Editing an antibody Fv against a glutaredoxin domain-containing protein

The target is a glutaredoxin domain-containing protein, or one domain of it: MGAFFLPATTRRTLKIKLYTTPTCGTCKMAGRRLDSAGADVEIVDLTEHPDLLAELKSRLNKGVSEQIQVPLFEDENDEIFDITGLPGLVARVKQ

The starting Fv, with its heavy chain (HC) and light chain (LC) each numbered sequentially: VH: EVQLVESGGGLVKPGGSLRLSCAASGFDVFFNNMHWVRQAPGKGLEWVSSIRRLGGRTYYADSVKGRFTISRDNSGNSLFLQMNSLRVEDTAVYYCARSTPVIHIGGTVTSSFNWGQGTLVTVSS VL: QSVLTQTPSASGTPGQRVTISCSGSRSNIGRGPVYWFQQFPGAAPQLLIYRNNYRPSGVPARFSGSKSDTSASLAISGLRSEDEAHYYCAAWDRSLRGAVFGGGTKVTVL

This is the structural model for those sequences.
């Protein structure tokens, strides 16, 4: 929950984790857009984190063999967004 | 089905120690934020401690810092609270709880928060 | 002594609307999402509202949450006798580096 979101650290620059794969062109464009807006973007390659990928599949009601759509974004409030959330994240970063 | 079952509560004298356990099923504790929340008889909810999903950073209420230690056993899928130097004011029902991130996918928002049934700790002479 | 201040009690007759307030600060409600829990007598709490205004599956639409500035509100429309319970708001507090709860509101159905 939100009360049970445990932010890592408090900073003036918004920190965004960007979950990617090596071949995701949309992920690269999204990362550059967030970086240009002023976010602190941390790239997380899901092919290097199979346990995290499995957890994300479970939360998204995906089967083991189904693909997760990237990019995914995680903010400092333990909230995760897909590409449809990118405009809102960019707006929050520019504030 | 998500389940959380606390155990280890009981009667203890001031200055004593107890170790609470929480057996989890239906989810992996490693991937979830885990919490201890207590409720003194006739009183409200008071957050005690949390351990963050993945890296396991821990947080404590000021009232328990230095006395209580939260931990988890990922292979045994369990959460623990080691309580030392117990005081009368630590008397409460202790709840184990699990929370997930809030996930926004295609306009759909989902999250979960689950509670165990609680275990009673009584600190009395 | 709770960090979040809730109205201690609220009451109504069946069918009425009841509103519960939760007042916090810039370090908690003003910076992050608010959660609401329902607790029936003798039972563990249950999640009622997450992230300000979202309902988990199984929570009736007559429960609604909102947040403005550093305060939050829970509304129960069409009050029913089964709504008699304690209600708690909660948030993360960045100054205390921990979760904070309101003191609870006892809702009575007359």
């Amino acid at each position: 929950m939100g009360a049970f979101f445990l932010p890592a650290t408090t900073r003036r620059t918004l920190k965004i984790k960007l979950y990617t794969t090596p071949t995701c062109g949309t992920c690269k464009m999204a990362g550059r857009r967030l970086d240009s807006a002023g976010a602190d973007v941390e790239i997380v390659d899901l092919t290097e984190h199979p346990d995290l990928l499995a957890e994300l599949k479970s939360r998204l009601n995906k089967g083991v063999s189904e693909q997760i759509q990237v990019p995914l974004f995680e903010d400092e409030n333990d909230e995760i967004f897909d590409i449809t959330g990118l405009p809102g994240l960019v707006a929050r970063v520019k504030q | 089905e998500v389940q959380l079952v606390e155990s280890g509560g009981g009667l203890v004298k001031p200055g004593g120690s107890l170790r609470l356990s929480c057996a989890a099923s239906g989810f992996d504790v490693f991937f979830n934020n885990m919490h201890w929340v207590r409720q003194a008889p006739g009183k409200g909810l008071e957050w005690v401690s949390s351990i963050r999903r993945l890296g396991g950073r821990t947080y404590y209420a000021d009232s328990v810092k230095g006395r209580f230690t939260i931990s988890r056993d990922n292979s045994g899928n369990s959460l623990f609270l080691q309580m030392n130097s117990l005081r009368v004011e630590d008397t409460a029902v202790y709840y184990c709880a699990r929370s997930t991130p809030v996930i926004h996918i295609g306009g759909t928002v989902t999250s979960s928060f689950n509670w165990g049934q609680g275990t009673l700790v009584t600190v009395s002479s | 002594q709770s960090v979040l201040t809730q109205t201690p009690s609220a009451s109504g007759t069946p069918g009425q609307r009841v509103t519960i307030s939760c007042s916090g600060s810039r370090s908690n409600i003003g910076r992050g999402p608010v959660y609401w829990f329902q607790q029936f007598p003798g039972a563990a709490p249950q999640l009622l509202i997450y992230r300000n205004n979202y309902r988990p599956s199984g929570v009736p639409a007559r429960f609604s949450g909102s947040k403005s500035d550093t305060s939050a509100s829970l509304a129960i429309s069409g009050l029913r006798s089964e709504d008699e319970a304690h209600y708690y708001c909660a948030a993360w507090d960045r100054s205390l580096r921990g979760a904070v709860f309101g003191g609870g509101t006892k809702v009575t159905v007359l």

Every structure and outcome described here is a computed prediction, not an experimental measurement.

1. The first trial makes the edit HC S99→Y in CDR-H3, where the serine has no lasting contact with the target. Introducing the tyrosine sharply lowers predicted affinity. The variant cannot be placed reliably on the target, perhaps because the base of the loop has no room for a ring.

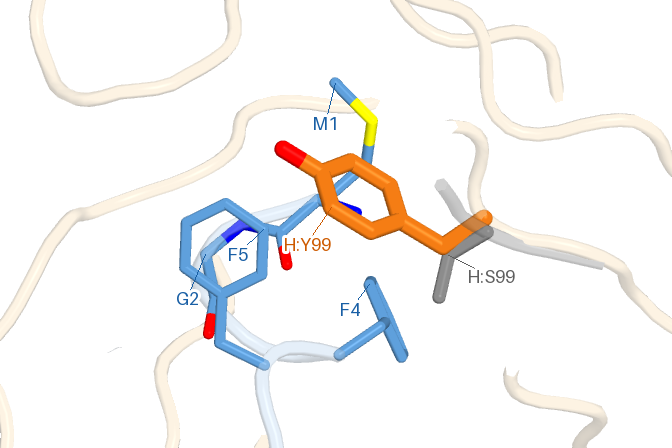
HC S99→Y, overlaid on the parent pose near target M1, G2, F4 and F5, with the old side chain gray, the new one orange and target residues blue. Only one of the repeated predictions is pictured each time, with dashes for its possible hydrogen bonds; a bond that most other predictions lack is treated as absent in the text.

2. LC Y50→F removes the hydroxyl from a framework tyrosine that makes no consistent target contact. Benchmarked against the parent sequence, the variant ranks far lower for predicted binding. No dependable pose emerges, and the contacts do not explain why so small a change costs so much.

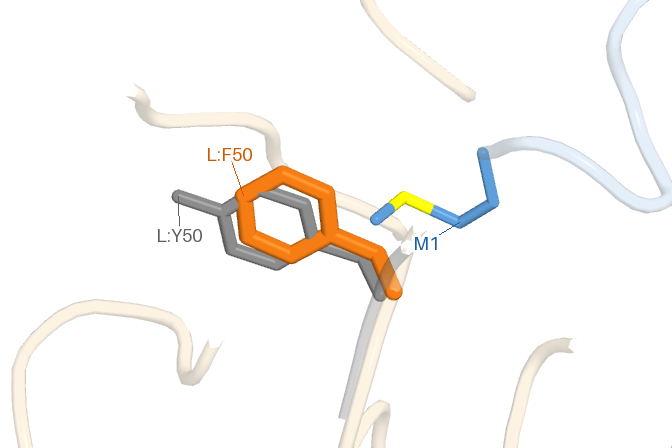
LC Y50→F, overlaid on the parent pose near target M1.

3. LC R31→S shortens a CDR-L1 arginine that only grazes target N77. With this edit, modelled binding gets worse. The serine grazes N77 too, so the contacts leave the decline unexplained.

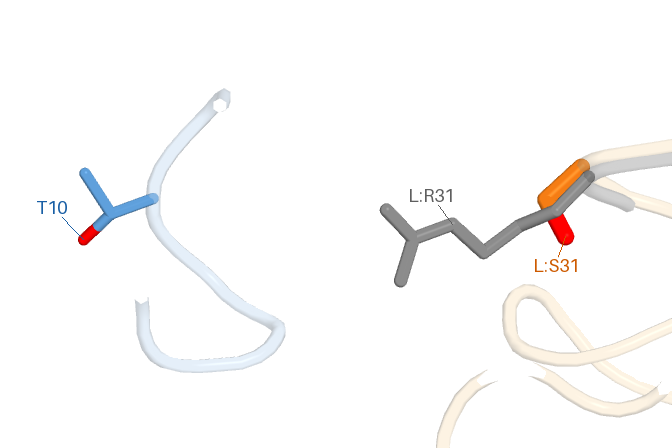
LC R31→S, shown with target T10.

4. HC P101→H replaces a CDR-H3 proline that rests against target D78 and I80. The prediction is a steep decline from the parent sequence, and the variant finds no convincing pose. Proline restricts the backbone, and it probably holds the next residues in position to hydrogen-bond with a target strand.

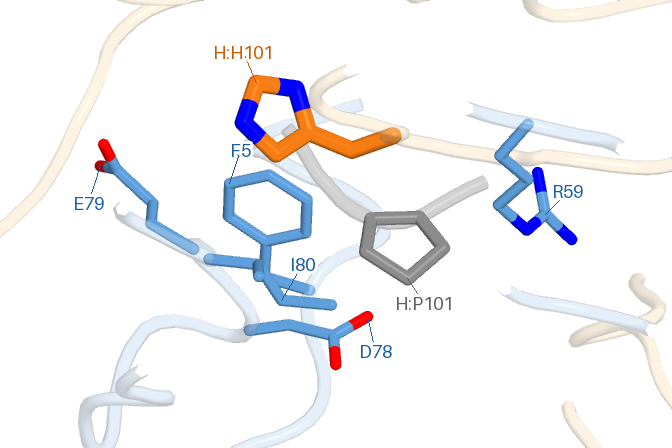
HC P101→H, overlaid on the parent pose near target F5, R59, D78, E79 and I80.

5. HC I103→K alters a CDR-H3 isoleucine lying against target R59 and I80. Following this edit, the binder's expected affinity decreases greatly. The complex is too uncertain to assign new contacts, but lysine would trade a branched hydrophobic group for a positive charge beside R59, a likely source of repulsion.

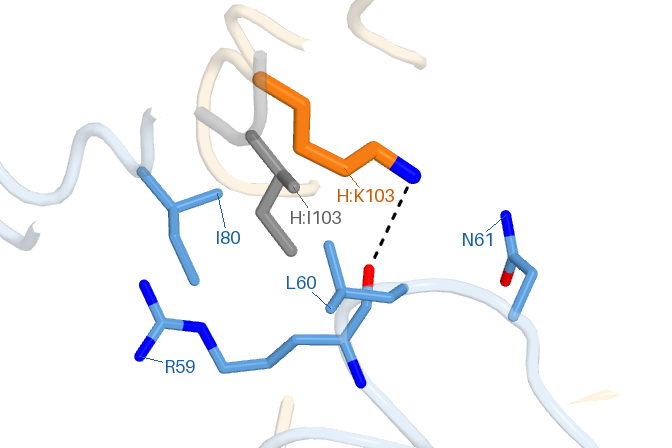
HC I103→K, shown with target R59, L60, N61 and I80.

6. HC N32→F replaces a CDR-H1 asparagine that hydrogen-bonds to target R59. Introducing the phenylalanine raises predicted affinity by a large margin, and this variant becomes the parent sequence. The ring lies against R59, whose long, flat-ended cation is a good partner for an aromatic face.

The pose also shifts. HC F31 leaves target D51 and gains S58, HC H35 meets target F5, and HC R53 adds a salt bridge to E55, while HC R52 loses its bridges to E74 and D78. The benefit may come from this reseating as much as from the ring's own contact.

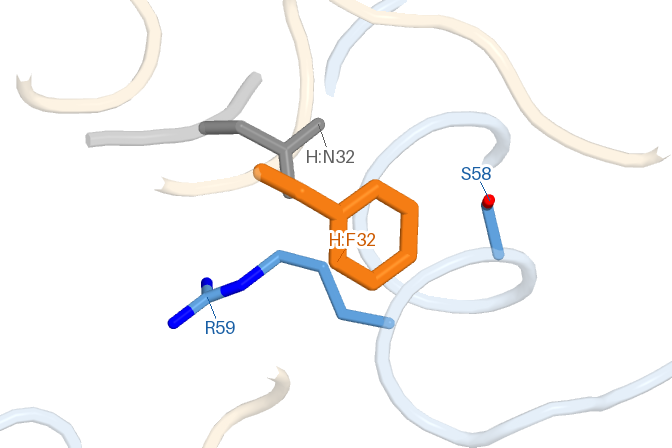
HC N32→F, shown with target S58 and R59.

7. This trial combines HC L54→Y in CDR-H2 with LC Y35→R in CDR-L1. The leucine touches target E55, while LC Y35 lies against target F4 and hydrogen-bonds to the backbone of G2 and F4. Benchmarked against the parent sequence, the pair ranks lower for predicted binding.

HC Y54 still touches E55, but LC R35 finds no stable partner. The pose moves, gaining contacts with target N77 and D78 while HC N33, H35 and Y59 lose theirs with F5 and L6. A looser hold on the target's N-terminal segment is a plausible cause, although neither edit is tested alone.

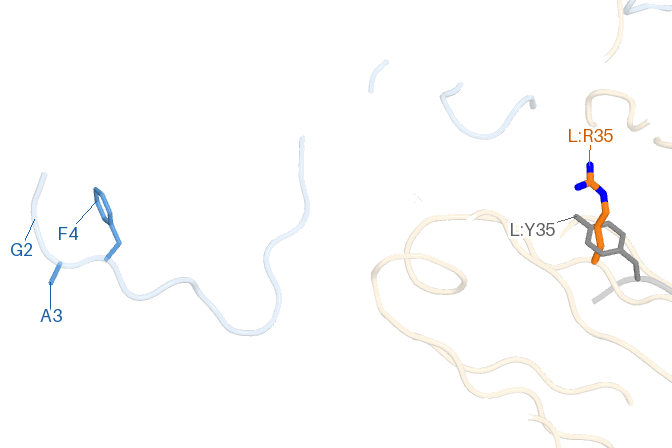
LC Y35→R, shown with target G2, A3 and F4.

8. HC H104→K changes a CDR-H3 histidine that hydrogen-bonds to target E79, leans on F81, and pairs its backbone with those of I80 and D82. Here modelled binding gets much worse, and no reliable pose remains. Although lysine might seem to suit the nearby acids, it probably cannot supply both the polar contact and the flat packing surface of the ring.

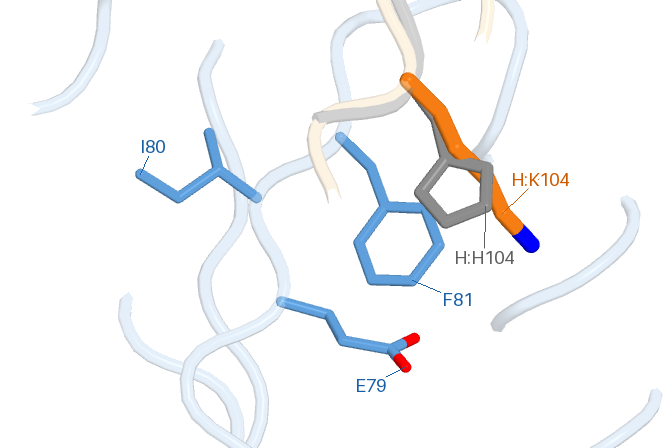
HC H104→K, shown with target E79, I80 and F81.

9. HC H35→L in CDR-H1 is paired with HC V102→R in CDR-H3. The histidine touches target F5, and the valine sits against E79 while forming backbone hydrogen bonds with D78 and I80. The computed result is a severe decline from the parent sequence, with no credible arrangement of the complex. Leucine may reshape the pocket around F5, or arginine may crowd the paired backbones; the trial cannot separate the two.

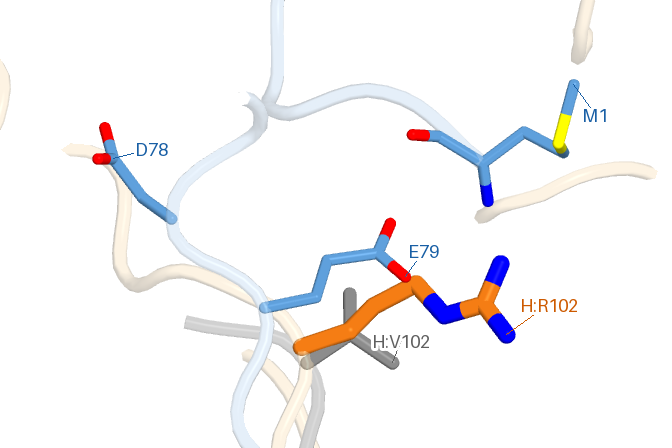
HC V102→R, shown with target M1, D78 and E79.

10. HC G106→Y adds a large side chain to a CDR-H3 glycine whose backbone hydrogen-bonds to target D82. Relative to the parent sequence, expected affinity decreases sharply. The variant has no well-defined pose, suggesting that the loop needs the small size or backbone freedom of glycine here.

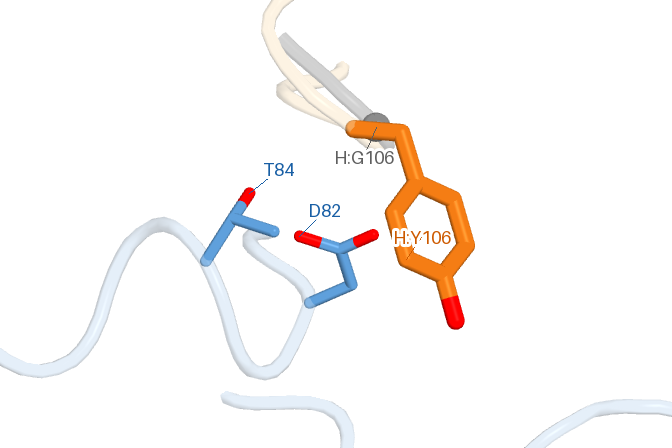
HC G106→Y, shown with target D82 and T84.

11. HC F113→M edits the end of CDR-H3, where the phenylalanine presses against target F4 and F5. Introducing methionine raises predicted affinity, and the edit joins the parent sequence. Methionine keeps both contacts. HC V37 now reaches F5, and HC H35 and S50 reach L6, although HC I103 loses touch with I80. A flexible hydrophobic chain probably lets the target's N-terminal segment settle more snugly than a rigid ring does.

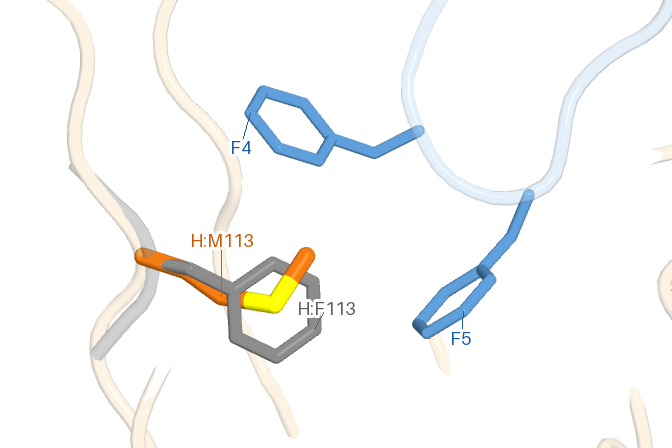
HC F113→M, shown with target F4 and F5.

12. This trial makes HC L54→K and HC V102→I together. The leucine touches target E55, and the valine touches E79 while pairing its backbone with D78 and I80. Benchmarked against the parent sequence, the variant ranks higher for predicted binding, so both edits are carried forward.

HC I102 preserves the valine's contacts and also reaches target F4, while LC Y35 gains a contact with A3. HC K54 lies near the like charge of target K17, but HC R53 no longer does. Fuller packing by a residue that still favors a strand conformation is a reasonable explanation, though the gain cannot be assigned to either edit alone.

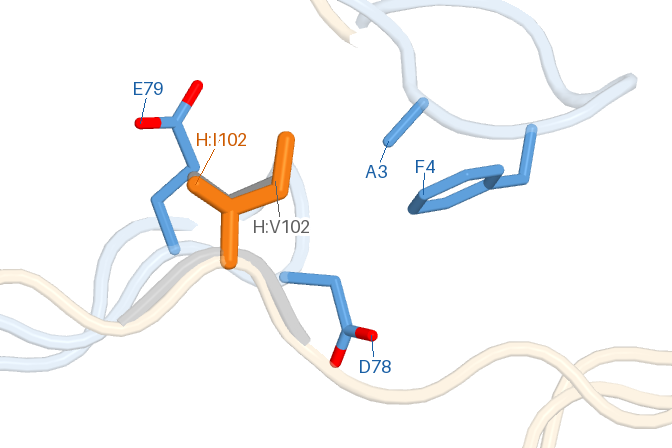
HC V102→I, shown with target A3, F4, D78 and E79.

13. LC R31→I returns to the CDR-L1 arginine, which now just brushes target M1. With this edit, modelled binding stays about where it was, and the parent keeps its arginine. Isoleucine makes no persistent contact. The position appears peripheral in this pose, which still does not account for the cost of serine in trial 3.

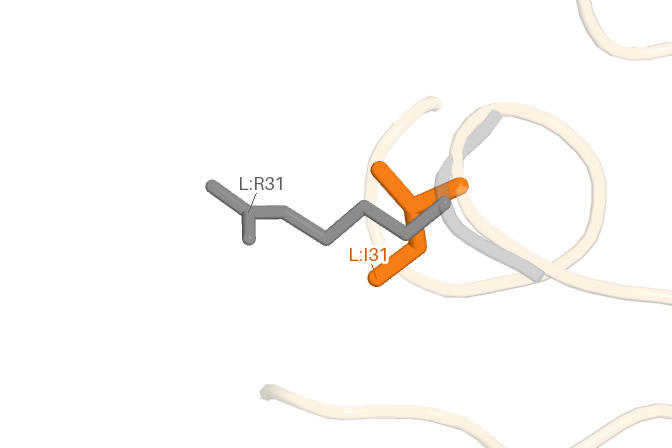
LC R31→I, with no target residue near enough to be drawn.

14. HC M113→Y puts a ring in place of the methionine that touches target F4 and F5. The prediction is a decline from the parent sequence. Tyrosine still meets both residues, but HC H35 and S50 lose L6, and HC S50 loses a hydrogen bond to the backbone of F5. Methionine has now outranked two aromatic residues, supporting the inference that a ring here keeps the target segment from seating fully.

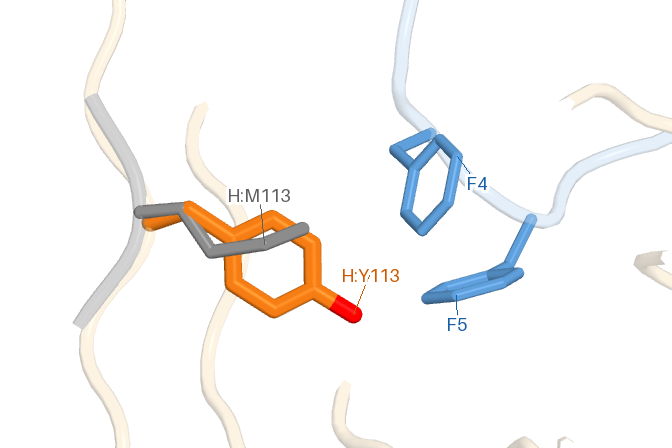
HC M113→Y, shown with target F4 and F5.

15. HC S111→A removes the hydroxyl from a CDR-H3 serine that borders target F4. Following this edit, expected affinity is essentially maintained, and the parent sequence is unchanged. Alanine touches F4 as well, so the hydroxyl seems to contribute little.

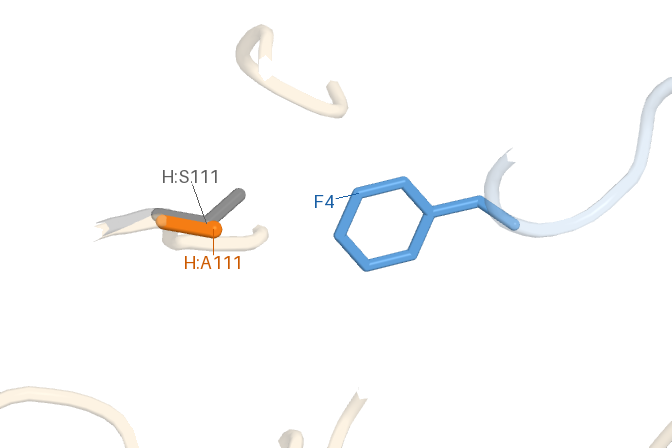
HC S111→A, shown with target F4.

16. HC P101→V revisits the proline, now in contact with target R59, D78 and I80. Introducing valine greatly lowers predicted affinity. It retains R59 and I80 but not D78. The neighboring HC I102 loses its backbone hydrogen bond to D78, and HC H35 and S50 lose L6. Since histidine also costs heavily here, the loop probably depends on proline's geometry, which a hydrophobic residue of similar size does not reproduce.

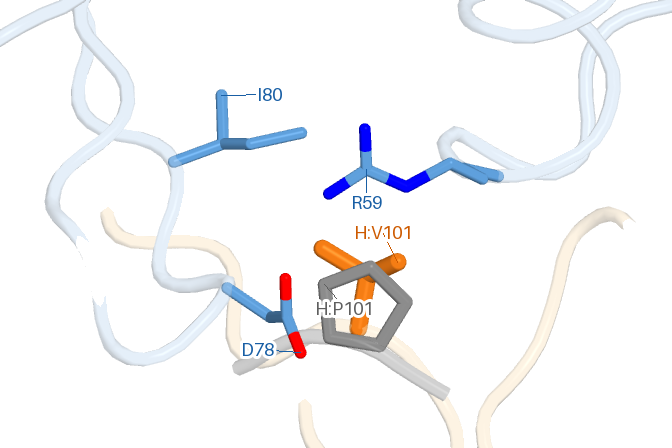
HC P101→V, shown with target R59, D78 and I80.

17. HC Y59→F in CDR-H2 is combined with HC S99→D in CDR-H3. The tyrosine lies against target L6 and P7, and the serine now touches F4. Benchmarked against the parent sequence, the pair ranks lower for predicted binding.

Both new residues keep those contacts, but HC D99 places a negative charge near target D78. HC K54 gains a salt bridge to E55, while HC R52 and LC Y35 lose hydrogen bonds to the backbone of P7 and F4, respectively, and HC S111 leaves F4. Repulsion from the aspartate may be responsible, though an effect of the missing tyrosine hydroxyl cannot be excluded.

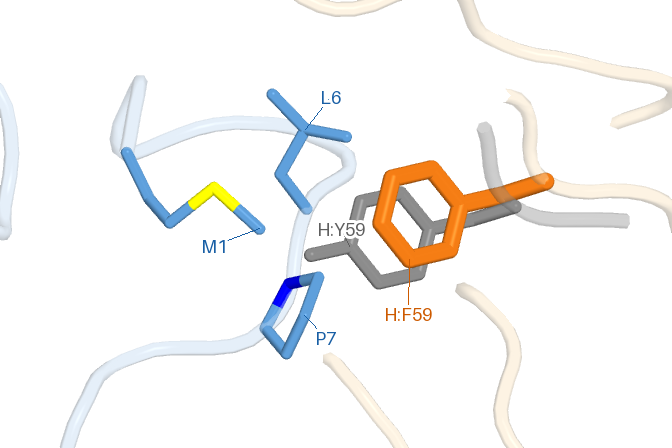
HC Y59→F, shown with target M1, L6 and P7.

18. HC H35→Y enlarges the CDR-H1 ring that meets target F5 and L6. In this case modelled binding stays roughly level, and the edit is not carried forward. Tyrosine keeps both contacts, LC R51 gains one with M1, and HC S111 loses F4. The site seems to accept either ring.

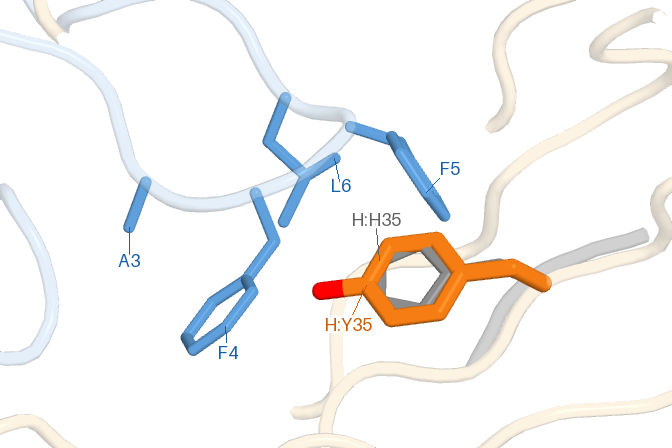
HC H35→Y, shown with target A3, F4, F5 and L6.

The best design overall comes from trial 12 and carries HC N32→F, L54→K, V102→I and F113→M. Its interface is modelled with confidence, and its predicted binding is far better than that of the starting Fv.

Its sequence is: VH: EVQLVESGGGLVKPGGSLRLSCAASGFDVFFFNMHWVRQAPGKGLEWVSSIRRKGGRTYYADSVKGRFTISRDNSGNSLFLQMNSLRVEDTAVYYCARSTPIIHIGGTVTSSMNWGQGTLVTVSS VL: QSVLTQTPSASGTPGQRVTISCSGSRSNIGRGPVYWFQQFPGAAPQLLIYRNNYRPSGVPARFSGSKSDTSASLAISGLRSEDEAHYYCAAWDRSLRGAVFGGGTKVTVL

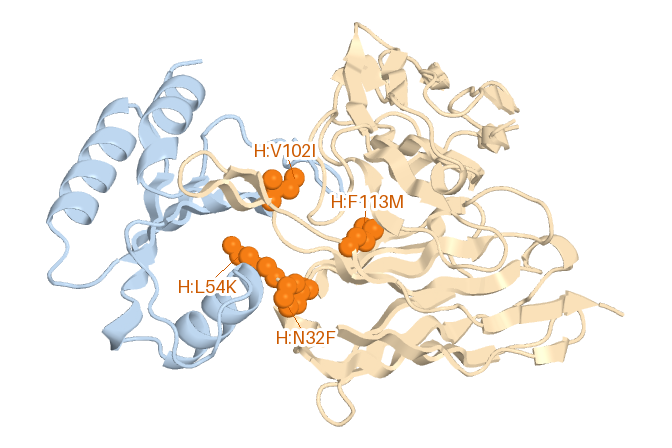
The final complex, with the target pale blue, the binder pale orange and side chains that differ from the start as orange spheres.

The predictions favor a binder that holds three parts of this target. The first is the strand and adjoining loop from D78 to D82, which CDR-H3 engages through the backbones of HC 102, 104 and 106. This arrangement does best with proline at HC 101, histidine at 104 and glycine at 106, together with branched hydrophobic residues at 102 and 103. HC R53 and LC R51 supply positive partners for target E74, D78 and E79.

The second is the helical surface from E55 to L60, where an aromatic ring at HC 32 is preferred to asparagine against R59. The third is the hydrophobic N-terminal segment from F4 to P7, held between the two chains. It favors flexible methionine at HC 113 and accepts histidine or tyrosine at HC 35, with LC Y35, LC Y50 and LC W92 providing aromatic packing. Small, uncharged residues suit HC 99 and 111.

The predictions argue against disturbing the shape of CDR-H3, placing lysine at HC 103 or 104, or putting a ring at HC 99, 106 or 113. Less certainly, they discourage an acid near target D78 and the loss of hydrogen bonds to the target's N-terminal backbone.